# Mutating a minibinder against a MmcQ/YjbR family protein

The target is a MmcQ/YjbR family DNA-binding protein from Alphaproteobacteria.

Target sequence: MPSTPEEVRRLAGSLPEVTEGAHNGHPDFRILGRIFATLWVEEERLVLRLSHAQQVEWIEAEPNLFEAVDGAWGRRGWTSLTLWEADEDRLAAALLAAWREVAPAAYDQL

Starting binder sequence: MVERAIEILREMTRELQELLRESAEEVEELYERAEEEVRREETRRGIRKKIRKFMRRVIARFGGRVRPILRKYSRKVVRI

All structures and binding effects here are computed rather than measured, and they may be mistaken.

## 1. R71Y

Binder R71, in helix 4, lies against target P2 and W84 and hydrogen bonds to the W84 backbone. With tyrosine in its place, predicted affinity falls. Y71 keeps only the P2 contact, while binder R67 loses target P2 and binder V78 loses target P63. A rigid ring probably cannot reproduce arginine's reach along W84. The starting design is retained.

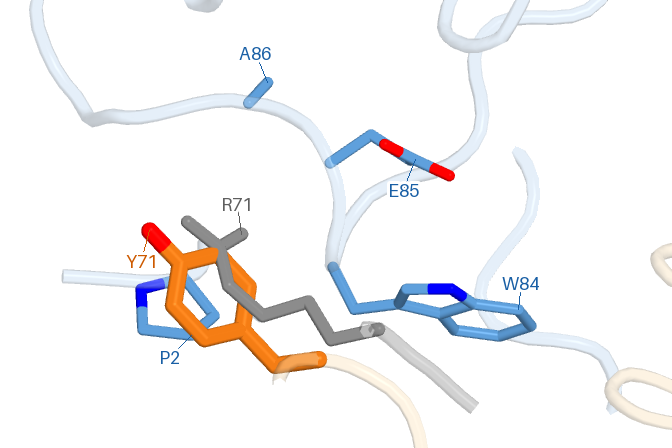
R71Y near target P2, W84, E85 and A86, with the old side chain in gray, the new one in orange and target residues in blue. Throughout, dashed lines are the polar contacts of just the one model drawn; the description keeps to bonds found in a majority of the models.

## 2. E41Q and R79L

Neither binder E41, in a loop, nor binder R79, in helix 4, has a steady contact with the target. The pair is predicted to be harmless but brings no gain, and is not kept. The new side chains also stay clear of the target. A salt bridge from binder R75 to target E85 disappears, which suggests that it contributes little.

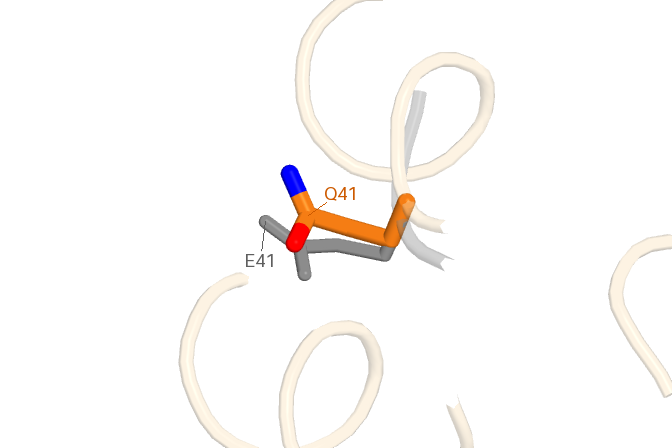
E41Q, with no target residue near enough to draw.

## 3. I59Y and V78L

Binder I59, in helix 3, nestles against target E43, E44 and W84, while V78, in helix 4, meets target P63 and N64. This variant comes out far behind in the prediction and is dropped. The binder can no longer be placed reliably, so its contacts are unknown. Tyrosine may be too bulky for position 59, though V78L could share the blame.

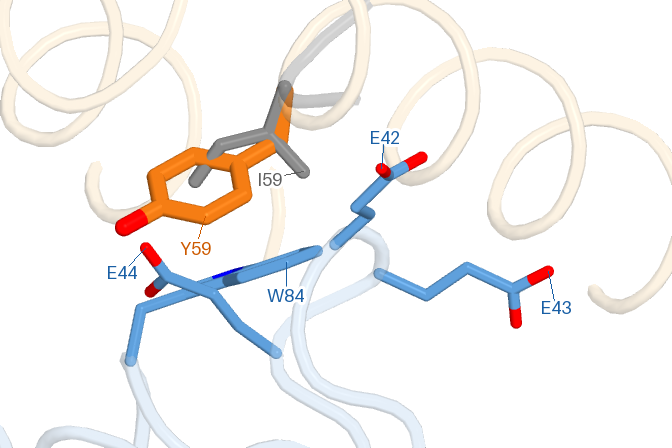
I59Y laid onto the earlier design's pose, beside target E42, E43, E44 and W84.

## 4. M1P

M1, the binder's first residue, makes no lasting contact with the target. Predicted affinity is essentially unchanged, and methionine stays. Proline makes no contact either, and its backbone constraint presumably matters little at the end of a chain.

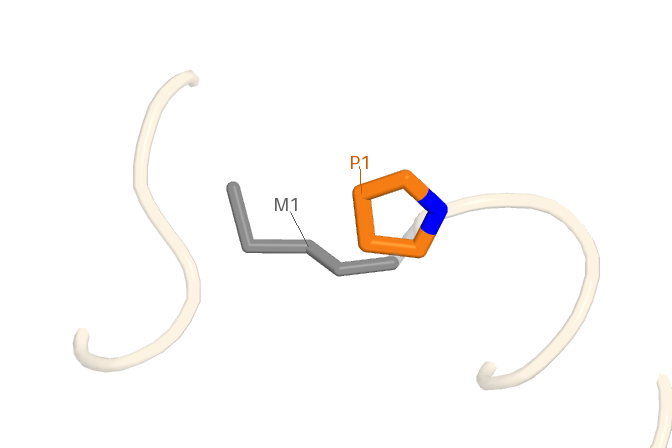
M1P, with no target residue within drawing range.

## 5. V78I

Binder V78 rests on the target loop residues P63 and N64. Isoleucine comes out level in the prediction and is not adopted. It touches only N64, so this edge of the interface seems to tolerate an extra carbon without rewarding it.

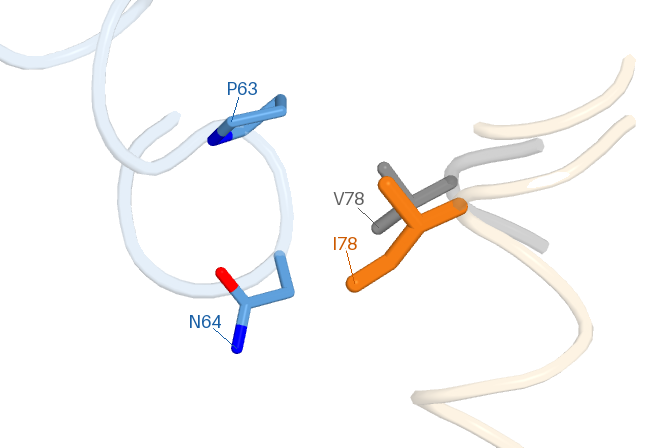
V78I beside target P63 and N64.

## 6. K49E and I59F

Binder K49, in helix 3, forms salt bridges with target E67 and D70 and a hydrogen bond to the backbone of target A68. Binder I59 touches target E43, E44 and W84. Together the mutations are predicted to weaken binding greatly, and the starting design stands.

No dependable binding position emerges. Glutamate facing two acidic residues may be repelled, and an aromatic ring at 59 may crowd its neighbours, as suspected in variant 3. The two effects cannot be separated here.

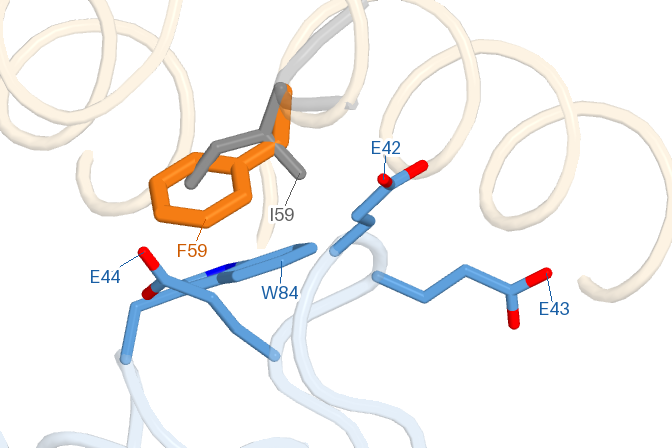
I59F superimposed on the earlier design's pose, with target E42, E43, E44 and W84.

## 7. I59M and S74T

Binder I59 sits against target E43, E44 and W84, and binder S74, in helix 4, hydrogen bonds to target W84 and E85. The modelled interface improves, making this the best design so far.

M59 has the same partners as isoleucine. T74 keeps the hydrogen bond to W84, still leans on E85 and now also reaches target N64. Flexible methionine may settle more comfortably, and threonine's methyl group may fill a small gap, but neither mutation is tested alone.

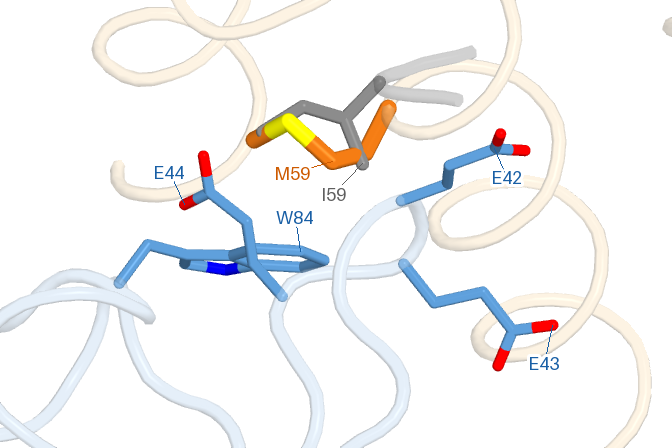
I59M among target E42, E43, E44 and W84.

## 8. I47V and K49S

In binder helix 3, I47 has no steady target contact, whereas K49 pairs with target E67 and D70 and bonds to the A68 backbone. Predicted affinity rises, and both mutations are carried forward.

V47 remains off the interface, and S49 only grazes E67 and D70. The contacts do not explain the gain, although the lysine's salt bridges appear to be dispensable.

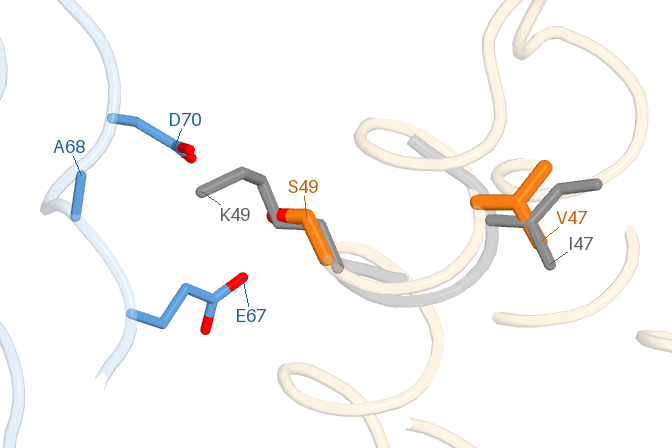
K49S and I47V, shown with target E67, A68 and D70.

## 9. E7R

Binder E7 lies in helix 1, out of regular contact with the target. Reversing its charge leaves predicted binding about where it was, so the mutation is set aside. R7 finds no partner either, suggesting that positive charge away from the acidic binding site offers little.

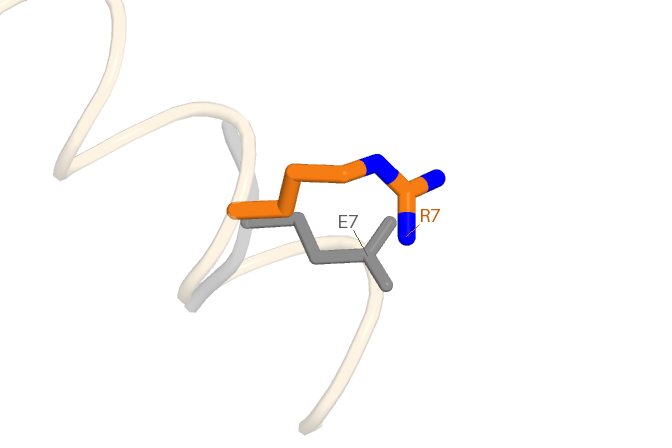
E7R, too far from the target for any of its residues to appear.

## 10. R56W

Binder R56, in helix 3, forms salt bridges with target E43 and E67 but also presses against the like-charged target R45. Tryptophan is predicted to strengthen binding and joins the best design so far.

W56 lies against target E43, R45, S80 and W84 and hydrogen bonds to target T82. Binder K53 also gains a salt bridge with target D70. The likely benefit is that the indole ring covers more surface and supplies a hydrogen bond donor while removing the repulsion from R45.

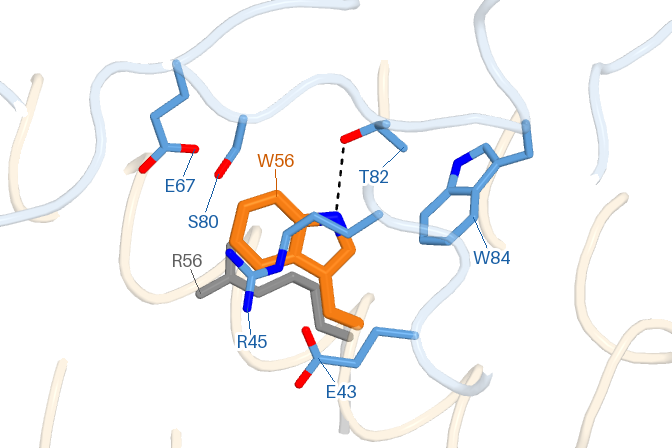
R56W surrounded by target E43, R45, E67, S80, T82 and W84.

## 11. R52E

Binder R52, in helix 3, hydrogen bonds to the backbone of target P63 and forms a salt bridge with target E67. Predicted affinity falls sharply with glutamate, which is rejected. The binder's placement becomes uncertain. A carboxylate cannot donate a hydrogen bond and is probably repelled by E67.

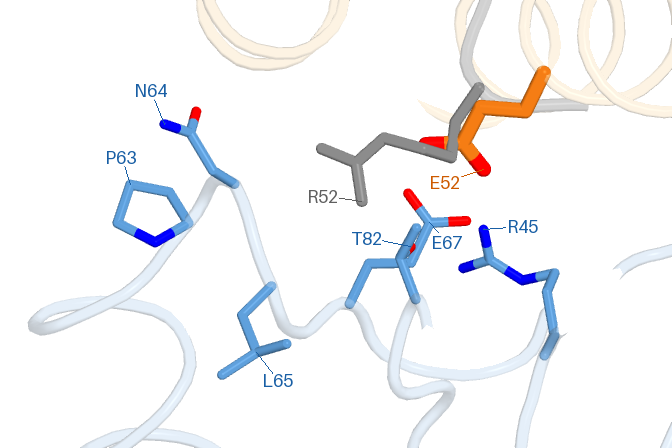
R52E with target R45, P63, N64, L65, E67 and T82.

## 12. W56V and M59K

Binder W56 spans target E43, R45, S80, T82 and W84, and binder M59 adjoins target E43, E44 and W84. The modelled interface deteriorates badly, and neither mutation is kept.

The binder shifts, with V56 touching E43, E44 and W84, and K59 meeting W84 and pairing with E44. New links form, including one from binder R48 to target D70, but binder S49, R52 and K53 lose their bonds to target E67, P63 and D70, respectively. The new salt bridges apparently cannot replace the packing of two large, mostly nonpolar side chains.

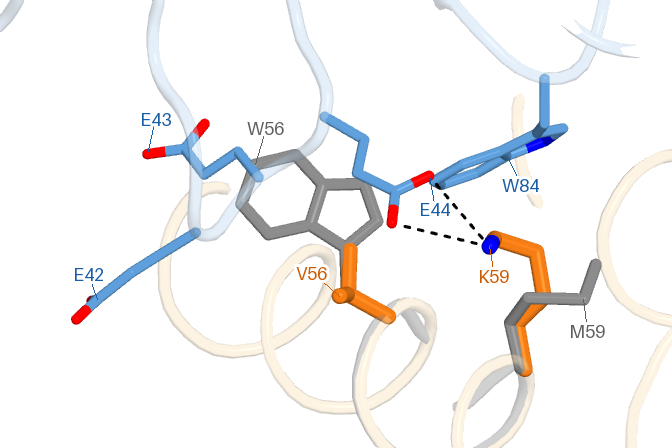
W56V and M59K near target E42, E43, E44 and W84, with the old binder laid onto the new pose.

## 13. L70M and R71E

In binder helix 4, L70 touches target W84, and R71 touches both target P2 and W84. The combination is predicted to be very harmful and is discarded.

Both new residues still reach W84, but position 71 loses P2. That loss, along with added negative charge near an acidic surface, may account for the result, though a cost from L70M cannot be excluded.

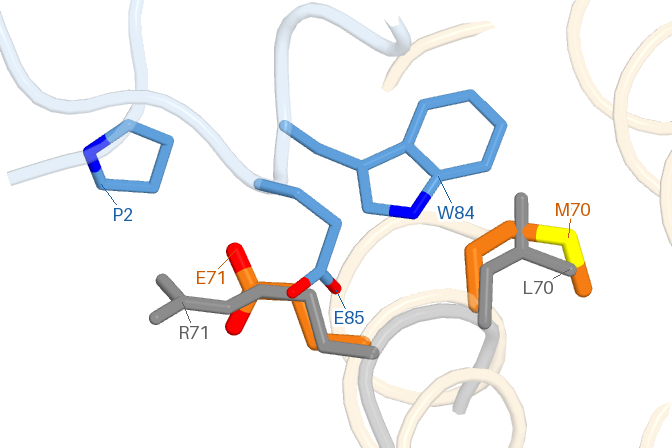
R71E and L70M next to target P2, W84 and E85.

## 14. A60S and R71W

Binder A60, in helix 3, sits against target E42 and E43 and shares a backbone-to-backbone hydrogen bond with E42. Binder R71 lies across target P2 and W84. In the prediction this pair comes out far behind the best design so far, which stays in place.

S60 preserves alanine's contacts, while W71 holds W84 but loses P2. Suspicion falls on position 71, where every replacement tried keeps only one of arginine's partners, but serine may also contribute.

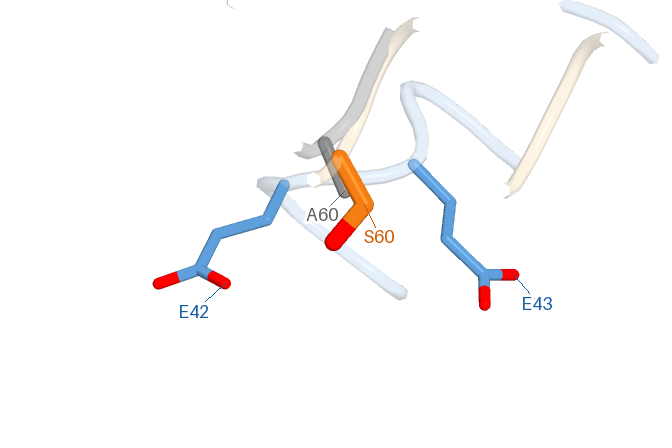
A60S beside target E42 and E43.

## 15. T74H

Binder T74 contacts target N64 and E85, here hydrogen bonding to E85. Histidine is predicted to weaken binding, so threonine remains. H74 touches the same residues but bonds to the N64 backbone instead. The exchange may be a poor one, or the ring may fit less well than a small hydroxyl-bearing side chain.

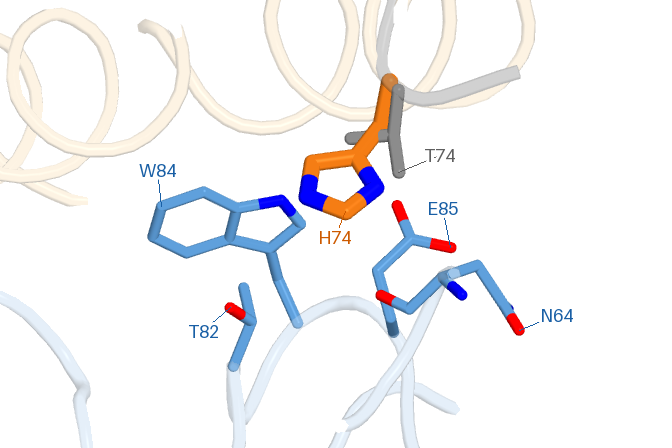
T74H among target N64, T82, W84 and E85.

## 16. W56R and T74S

These mutations restore two starting residues. Binder W56 covers target E43, R45, S80 and W84 and bonds to T82, while binder T74 meets target N64 and E85. Predicted affinity falls, and the reversal is not kept.

R56 regains a salt bridge with target E67 but again sits beside R45. S74 bonds to W84 and loses N64. Binder K53 also parts from target D70, and binder A60 from target E43. This agrees with the advantage of tryptophan in variant 10, while leaving threonine's own share unresolved.

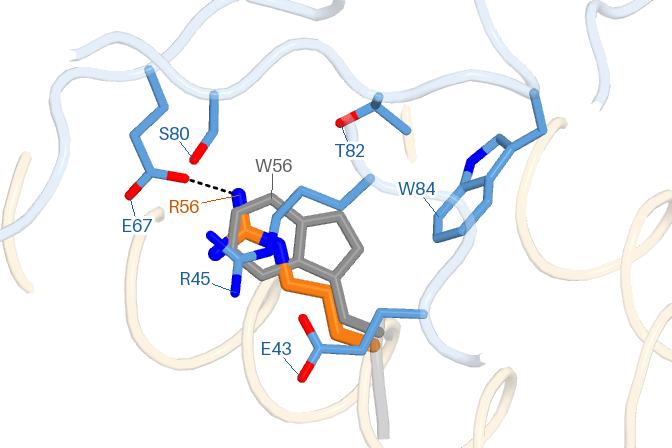
W56R with target E43, R45, E67, S80, T82 and W84.

## 17. R52M and W56D

Binder R52 engages target E67 and the P63 backbone, and binder W56 occupies the patch around target E43, T82 and W84. A large fall in predicted affinity rules the pair out.

The model finds no trustworthy arrangement of the complex. Aspartate removes the broad ring and brings negative charge close to E43, which is a plausible cause. The effect of methionine at 52 by itself is unknown.

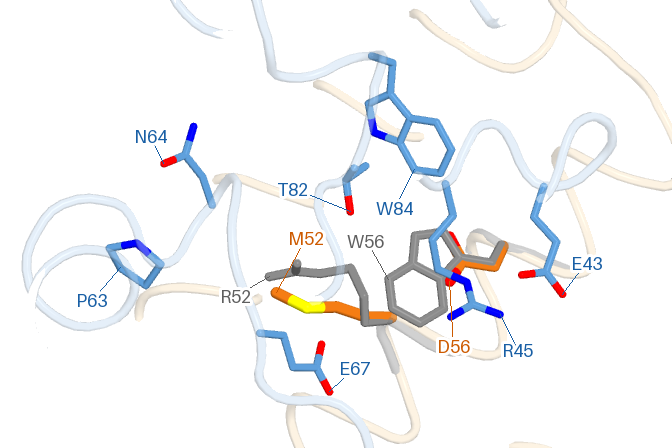
W56D and R52M laid onto the earlier design's pose, with target E43, R45, P63, N64, E67, T82 and W84.

## 18. R52Q and M55L

Binder R52 bonds to the backbone of target P63 and pairs with target E67, while M55, a turn further along helix 3, rests on target W84. The variant comes out ahead in the prediction, and both mutations are kept.

Q52 hydrogen bonds to target T82, L55 stays on W84, and binder R75 gains a salt bridge with target E85. Position 52 therefore seems not to need a positive charge. Unlike glutamate, glutamine can donate a hydrogen bond and avoids repulsion from E67. Leucine may also fit W84 better, so the credit cannot be assigned to either mutation.

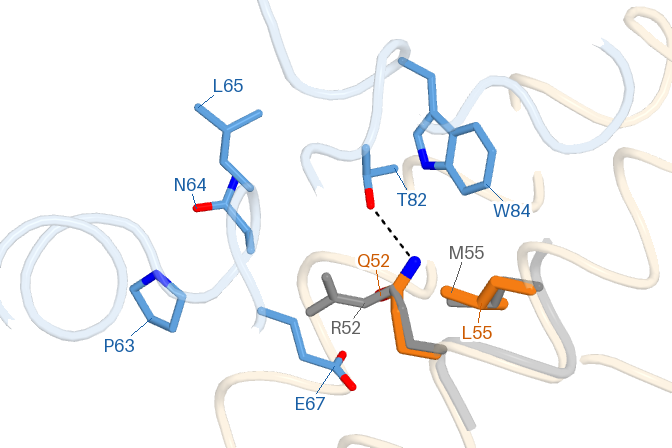
R52Q and M55L near target P63, N64, L65, E67, T82 and W84.

## The final design and what the target wants

Variant 18 is the best design overall, with predicted binding far stronger than at the start. It carries I47V, K49S, R52Q, M55L, R56W, I59M and S74T.

Final binder sequence: MVERAIEILREMTRELQELLRESAEEVEELYERAEEEVRREETRRGVRSKIQKFLWRVMARFGGRVRPILRKYTRKVVRI

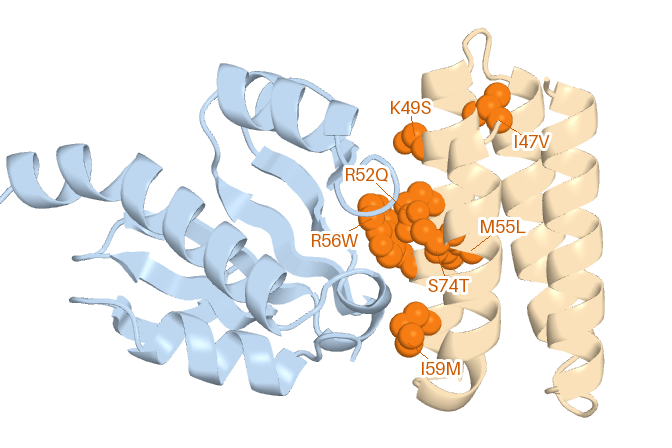
The final complex, with the target in pale blue, the binder in pale orange and side chains that differ from the start as orange spheres.

The predictions favor a binder whose helices 3 and 4 surround target W84, using positions 55, 56, 59, 67, 70, 71 and 74. Single mutations give the clearest support to tryptophan at 56, which packs broadly and bonds to target T82, and arginine at 71, which spans target P2 and W84. Paired mutations point to leucine at 55, flexible methionine at 59, neutral glutamine at 52 and small, polar threonine at 74. Binder A60, R67 and L70 complete the core of the interface, with R67 pairing with target E44, though none is varied alone.

Although the site is rich in acidic residues, the predictions tend to favor close packing and hydrogen bonds over salt bridges, since positions 49, 52 and 56 all give up a positive charge in improved designs. They disfavor glutamate at 52, tyrosine at 71 and histidine at 74. On the less direct evidence of paired mutations, they also argue against acidic residues at 49, 56 and 71, valine at 56, tryptophan at 71, and aromatic rings or lysine at 59.